A binder for this tautomerase family protein from Actinomycetes faces a mixed surface of helices and loops, where greasy side chains lie close to acids and bases. Covering nonpolar patches releases water, but covering a charged group is costly unless it gains a partner. The binder here is a nanobody, and numbering runs sequentially along each chain, without an antibody scheme. All the structures and binding effects that follow, however plausible, are computed and have not been measured.

Target sequence: MPTYAIYTHAAALTNDQRDSLARLITARHSKETGAPPSFVQIVFQELSEQGHYIGGQPTDRRSVYIHGHIRDGRGENAKSNVALGIRDDVVETVGVPNDLVWVYISEIPADQMIEFGRPLPLHGQEYQWMDALPAPLRERLETLDAQAAGWLTANT

Starting nanobody: QVQLVESGGGSVQAGGSLRLSCAASGQISGISWMGWFRQAPGKEREGVAALNTYVGTTYYADSVKGRFTVSLDNAKNTVYLQMNSLKPEDTALYYCAAKFDSTVEEFFGGEINYWGQGTQVTVSA

Structure prediction before any mutation:
């Protein structure tokens, strides 16, 4: 279950663009990996002045860097599709050329990822993990997934 | 535990239509894929159609594209397979399938978490 850190220059994104991008990346990850939307974390970070360099030079102020940490064991196609799809989601939402977008994916062993206070399940153990949740936490995740389904599945 | 109950199988002439249903119950909130497999006598079980429960994206085997449609009724937790322009080659035992947190490739090529009991579809020439 992933975390995507989104680095931009200060004031590069509006709140509406942040909302849209968070939803699009959540949908992208769920589409390509099957992960529930409730597990997709998005963190926006504004960089300080002179906080982003390529080739030793400050980047274009529209540049976007995204670093995703995902649970180990995803297939190569899923990882590639997520990275390329996120790039395209940024292009559409922010309106920048795709050569101003960097997307890096890092894999982490599931037992090194703590989400909702618990280590993540190994691949293939997701049902047992969900079944073992305290009822309030399971209901909270179900609510997040239902809310996401309302805007992820509409008009697609 | 998740229970999958299929219905809608039967016999039909070539060119006809059938609609299969699969009602899901139990702890269904973690299921990322639902779909259909089929197995003809003497053949390996093959994937037919899949639906991502979170985003609604659908995938089809090449042999059924344009003829079959998978859909989900969230209110009833029921997945449908609308089968049109049926051919004798579509004769098989059809199984509903559900899988947690996976890719579509893992759904079609990997281990399935829950299977239905199967419903027979017979298409006469």
């Amino acid at each position: 279950m992933p975390t995507y850190a989104i680095y931009t220059h200060a004031a590069a994104l509006t709140n509406d663009q942040r909302d849209s991008l968070a939803r699009l990346i959540t949908a992208r990850h769920s589409k390509e990996t099957g992960a529930p939307p409730s597990f997709v974390q998005i963190v926006f970070q504004e960089l300080s002045e002179q906080g982003h360099y390529i080739g030793g030079q400050p980047t274009d102020r529209r540049s976007v860097y995204i670093h995703g940490h995902i649970r180990d064991g995803r297939g190569e196609n899923a990882k590639s599709n997520v990275a390329l799809g996120i790039r395209d989601d940024v292009v559409e939402t922010v309106g920048v050329p795709n050569d101003l977008v960097w997307v890096y994916i890092s894999e982490i062993p599931a037992d090194q990822m703590i989400e909702f206070g618990r280590p993540l399940p190994l691949h293939g153990q997701e049902y047992q993990w969900m079944d073992a949740l305290p009822a309030p936490l399971r209901e909270r995740l179900e609510t997040l997934d239902a809310q996401a389904a309302g805007w992820l599945t509409a008009n697609t | 535990q998740v229970q999958l109950v299929e219905s809608g199988g039967g016999s039909v002439q070539a060119g006809g239509s059938l609609r299969l249903s699969c009602a899901a119950s139990g702890q269904i909130s973690g299921i990322s894929w639902m779909g259909w497999f089929r197995q003809a006598p003497g053949k390996e079980r093959e994937g037919v159609a899949a639906l991502n429960t979170y985003v609604g994206t659908t995938y089809y085997a090449d042999s059924v594209k344009g003829r079959f449609t998978v859909s989900l009724d969230n209110a009833k937790n029921t997945v449908y397979l609308q089968m049109n322009s049926l051919k004798p080659e579509d004769t098989a035992l059809y199984y509903c399938a559900a899988k947690f947190d996976s890719t579509v490739e893992e759904f079609f090529g990997g281990e399935i978490n829950y299977w239905g009991q199967g419903t027979q579809v017979t298409v006469s020439a």

The starting design is the first running best, and each step makes its replacements in the running best of the moment.

## Step 1: S29H and G56D

Would one anticipate the S29H, G56D variant to bind less well than the running best?

Prediction: No, comparable binding is anticipated. In CDR1, S29 lies against the target's E142 and hydrogen bonds to it. Histidine reaches further, touching target M130, L141 and E142, and moves the hydrogen bond to D145. In CDR2, position 56 only grazes the target as either glycine or aspartate. The added contacts bring no net gain, and neither replacement is kept.

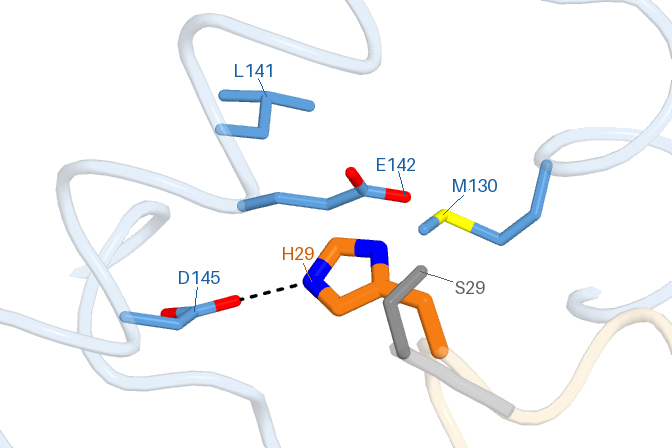
S29H beside target M130, L141, E142 and D145, with the old side chain gray, the new one orange and the target's residues blue. Here and below, any dashes link polar atoms that lie close in one sampled model; the text follows the consensus of the predictions, so the two can differ.

## Step 2: S29W

Is the S29W variant predicted to be the better binder?

Prediction: Yes, predicted better. Where serine reaches only target E142, tryptophan nestles among F39, M130, L133, R138, L141 and E142, and hydrogen bonds to D145. Its broad ring probably covers this largely nonpolar pocket more fully than serine or histidine can, while its NH suits the neighboring acid. The binder's N52, Y54 and F100 also gain contacts. S29W joins the running best.

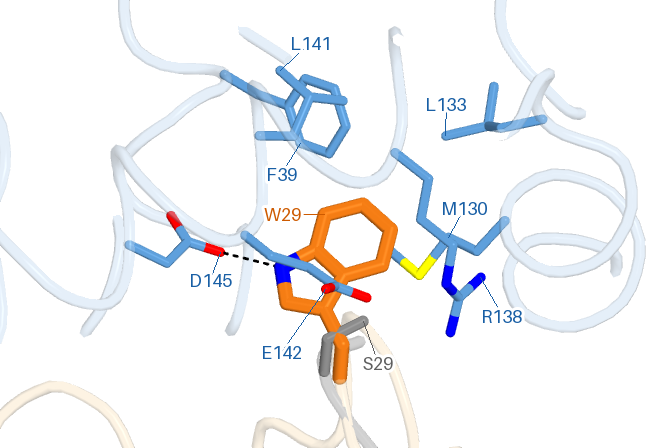
S29W with target F39, M130, L133, R138, L141, E142 and D145.

## Step 3: Y54L and T57Q

Which direction does the modelled affinity move with Y54L and T57Q?

Prediction: Sharply downward. The binder's Y54, in CDR2, rests across target S30, A35, P36 and P37, whereas leucine meets only S30 and G34. T57 leans on target K31, which glutamine scarcely reaches, and the binder's V55 loses target A27. Both replacements thin the CDR2 contact, so this step alone cannot divide the blame. Both are dropped.

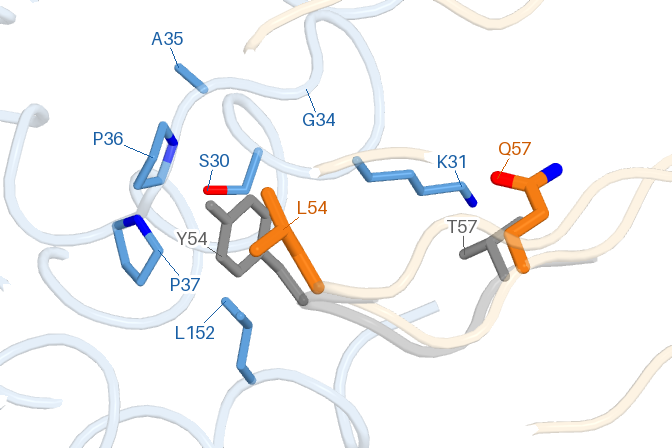
Y54L and T57Q with target S30, K31, G34, A35, P36, P37 and L152.

## Step 4: T57D and E106D

Do T57D and E106D improve complementarity with the target?

Prediction: Yes, computed binding improves. Aspartate 57 keeps threonine's contact with target K31 and adds a salt bridge. In CDR3, shortening E106 to aspartate gives up a hydrogen bond to target H123, leaving only a faint touch. Nearby, the binder's D101 gains a backbone hydrogen bond to target R74 and no longer sits unfavorably near the like charge of E126. The salt bridge is an appealing explanation, but the replacements arrive together and neither can claim the gain. Both are carried forward alongside W29.

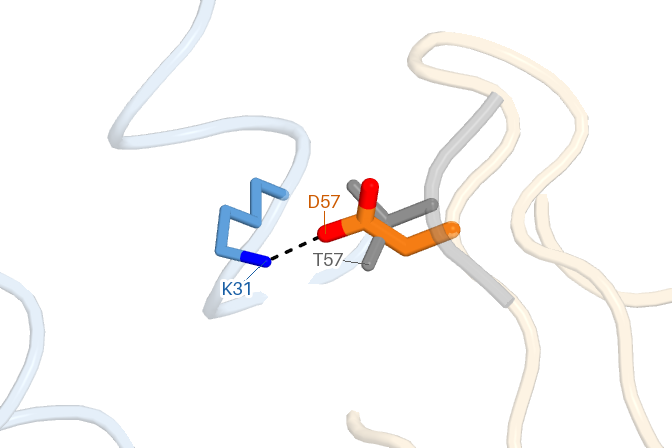
T57D beside target K31.

## Step 5: Y54R

Is Y54R tolerated without loss of predicted affinity?

Prediction: No, much affinity is lost. Tyrosine lies on target S30, A35, P36 and P37, but with arginine the complex cannot be modelled reliably, so there are no new contacts to read. Aromatic rings often stack well on prolines, and a flexible, charged chain is probably a poor substitute. Y54 stays.

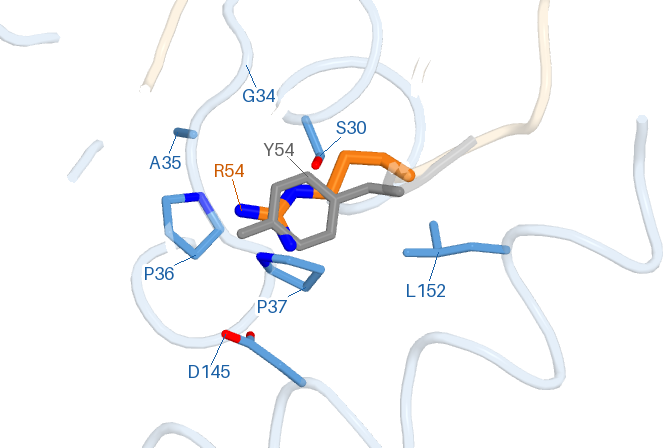
Y54R with target S30, G34, A35, P36, P37, D145 and L152.

## Step 6: D106S

Would one anticipate the D106S variant to bind less well than the running best?

Prediction: Yes, far weaker binding is anticipated. D106 only brushes target H123, and serine makes no consistent contact, so the direct contacts do not explain the size of the drop. Elsewhere, the binder's D101 loses target A35 and M130 and again approaches the negative E126, while T103 loses its side-on contact with target T33. Aspartate may help hold CDR3 in shape, and it is retained.

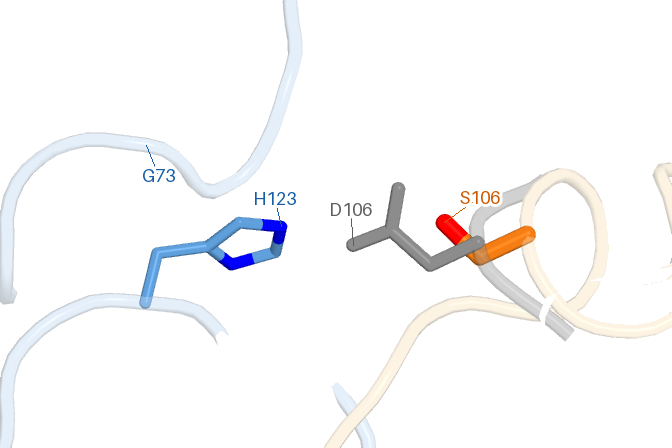
D106S near target G73 and H123.

## Step 7: W29S

Is the W29S variant predicted to be the better binder?

Prediction: No, predicted much worse. Serine recovers its hydrogen bond to target E142 but abandons F39, M130, L133, R138, L141 and D145. The binder's N52, Y54 and D101 each lose an interaction too. This reversal suggests that filling the pocket still matters with both new aspartates present, and may steady the other loops. W29 stays.

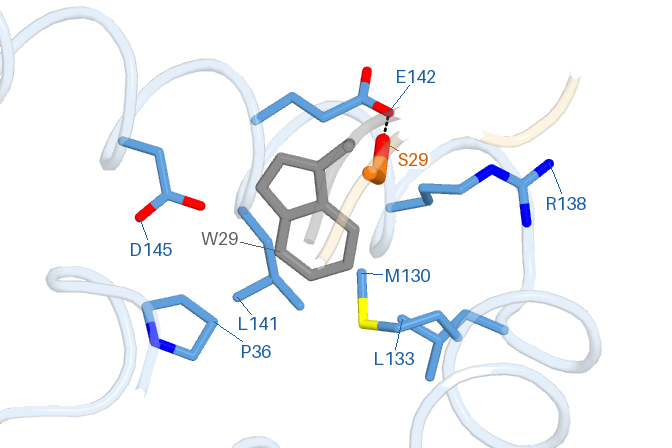
W29S with target P36, M130, L133, R138, L141, E142 and D145.

## Step 8: W29S and D57T

Which direction does the modelled affinity move with W29S and D57T?

Prediction: Steeply downward. Of tryptophan's partners on the target, serine keeps only R138 and E142. Threonine cannot form aspartate's salt bridge and hardly meets target K31. Since W29S alone already causes a large predicted loss, this pair says little about the separate worth of D57. The running best is unchanged.

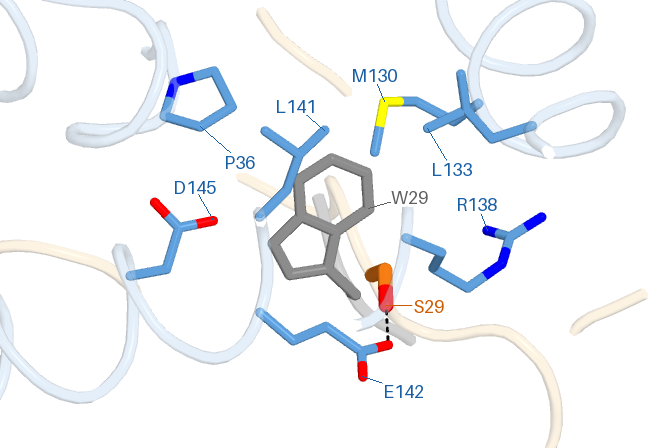
W29S, from the paired replacement, with target P36, M130, L133, R138, L141, E142 and D145.

## Step 9: Y54L

Does Y54L by itself improve complementarity with the target?

Prediction: No, computed binding worsens greatly. As in step 3, leucine touches target S30 and G34 and leaves A35, P36 and P37. New hydrogen bonds from the binder's Q1 and Y114 to target Y127 do not compensate. Being hydrophobic is evidently not enough here, and the patch seems to need tyrosine's reach and flat face. Leucine is set aside.

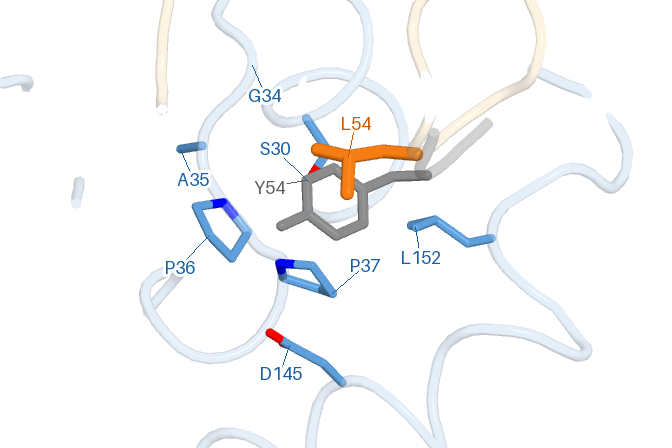
Y54L with target S30, G34, A35, P36, P37, D145 and L152.

## Step 10: W29N and Y54L

Are W29N and Y54L tolerated without loss of predicted affinity?

Prediction: No, the loss is large. Asparagine preserves the hydrogen bond to target D145 but otherwise meets only E142, and leucine 54 touches just G34. The binder's S32 and N52 also lose their hydrogen bonds to the target backbone. Keeping the D145 bond does not rescue this variant, though Y54L prevents a separate judgment of asparagine. Neither is adopted.

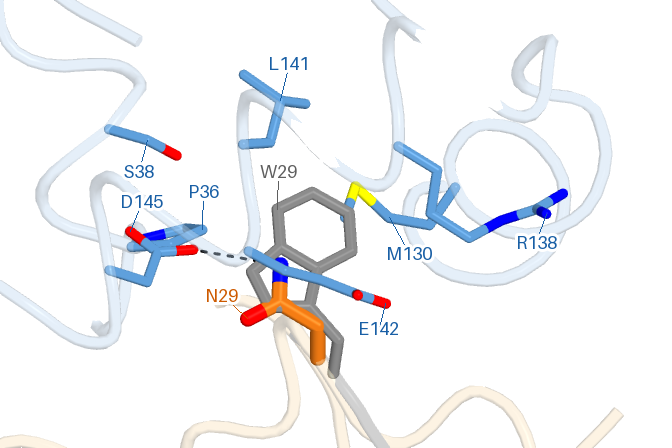
W29N with target P36, S38, M130, R138, L141, E142 and D145.

## Step 11: Y54G and D101G

Would one anticipate the Y54G, D101G variant to bind less well than the running best?

Prediction: Yes, much weaker binding is anticipated. Besides removing the ring from the target's prolines, this strips CDR3 of D101, which forms salt bridges with target R71 and R74 and touches A35, P36, E126 and M130. No dependable complex emerges. Glycine removes contacts and adds flexibility, so either replacement could be responsible, and both are discarded.

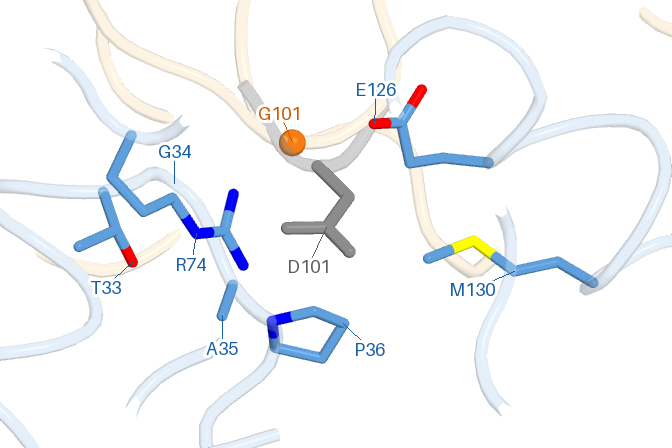
D101G, with the variant laid onto the earlier design's pose, beside target T33, G34, A35, P36, R74, E126 and M130.

## Step 12: Y114T

Is the Y114T variant predicted to be the better binder?

Prediction: No, predicted comparable. Y114, at the end of CDR3, lies against target Y127, while threonine has no lasting contact. The binder's Q1 gains a backbone hydrogen bond to Y127, which may offset the loss, or this aromatic contact may simply contribute little. The running best keeps Y114.

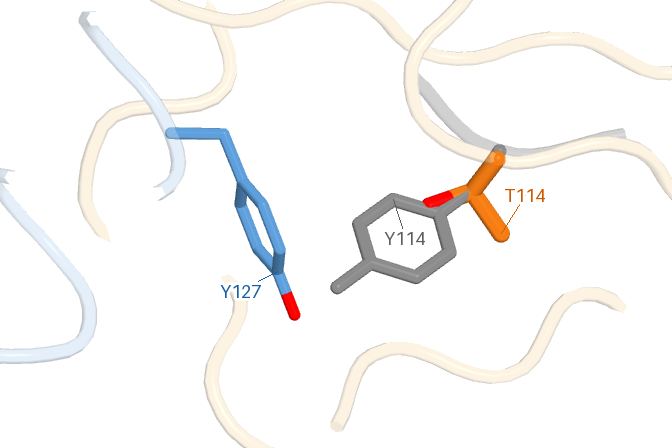
Y114T beside target Y127.

## Step 13: G30L

Which direction does the modelled affinity move with G30L?

Prediction: Far downward. The binder's G30, next to W29, lightly skims target P36 and M130, and the leucine variant yields no trustworthy placement. Sparse contact need not mean spare room: leucine may crowd the target, or CDR1 may need a backbone shape that favors glycine. G30 stays.

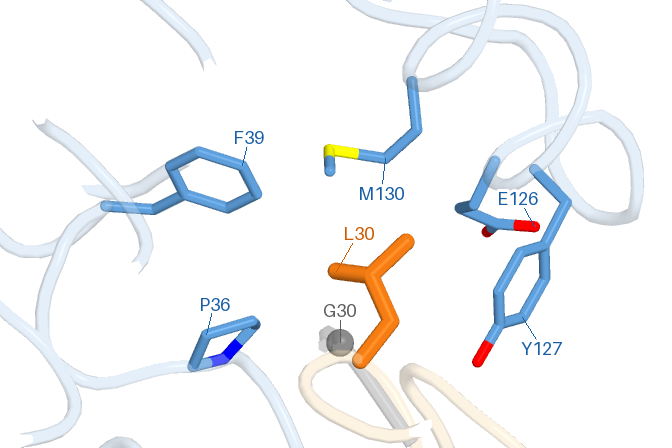
G30L with target P36, F39, E126, Y127 and M130.

## Step 14: D57R and S102N

Do D57R and S102N improve complementarity with the target?

Prediction: No, computed binding is far worse. D57 pairs with target K31, and S102 in CDR3 makes backbone-to-backbone hydrogen bonds with target T33 and G34. The variant has no reliably modelled complex. Arginine would put a positive charge beside the lysine, and asparagine might disturb the close backbone pairing, but these effects cannot be separated. Neither replacement is kept.

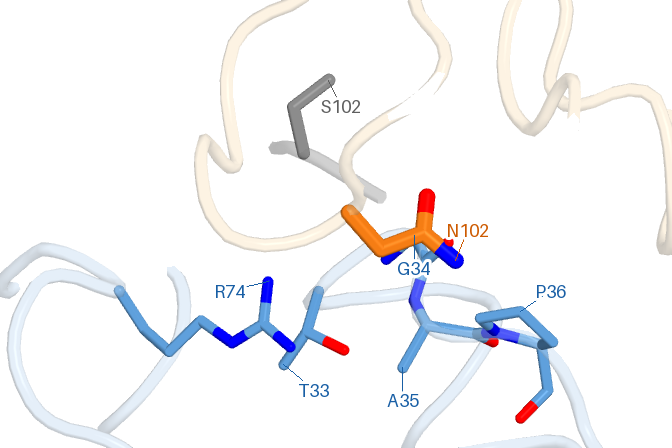
S102N, with the variant laid onto the earlier design's pose, beside target T33, G34, A35, P36 and R74.

## Step 15: D101Y

Is D101Y tolerated without loss of predicted affinity?

Prediction: No, affinity falls. Tyrosine touches more of the target, adding M1, G34 and F39, and hydrogen bonds to R74. However, the salt bridges to R71 and R74 disappear, as do the hydrogen bonds from the binder's S32 and N52 to the target backbone. Extra surface apparently cannot replace charge pairing here, and D101 stays.

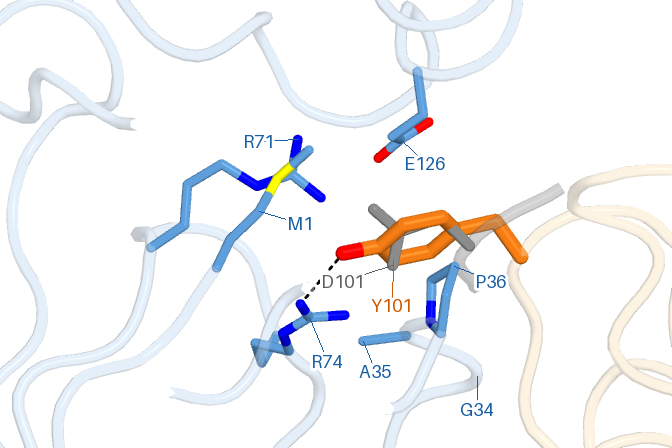
D101Y with target M1, G34, A35, P36, R71, R74 and E126.

## The resulting design

The overall best is the design from step 4, carrying S29W, T57D and E106D. It is predicted to bind far better than the start, and its interface is modelled with confidence.

Final nanobody: QVQLVESGGGSVQAGGSLRLSCAASGQIWGISWMGWFRQAPGKEREGVAALNTYVGDTYYADSVKGRFTVSLDNAKNTVYLQMNSLKPEDTALYYCAAKFDSTVEDFFGGEINYWGQGTQVTVSA

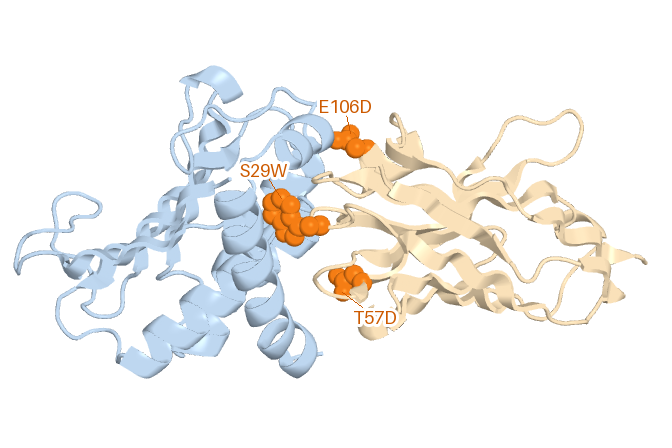
The whole final complex, with the target pale blue, the binder pale orange and the side chains that differ from the start as orange spheres.

## What this target wants

The predictions favor two aromatic anchors on the binder: tryptophan at 29, filling the pocket of target F39, M130, L133 and L141 while hydrogen bonding to D145, and tyrosine at 54, lying across target A35, P36 and P37. They also favor aspartate at 101 facing target R71 and R74, and aspartate at 106, whose role appears indirect. Aspartate at 57 suits target K31, although its benefit is never isolated. The binder's S32, N52, S102 and T103 complete the interface with hydrogen bonds to the target backbone, while Y114 can become threonine at little predicted cost.

The predictions argue against shrinking 29 to serine, putting leucine or arginine at 54, adding leucine's bulk at 30, or removing the acid at 101 or 106. Additional contacts appear useful only when they fit the local shape and leave the charge pairs intact.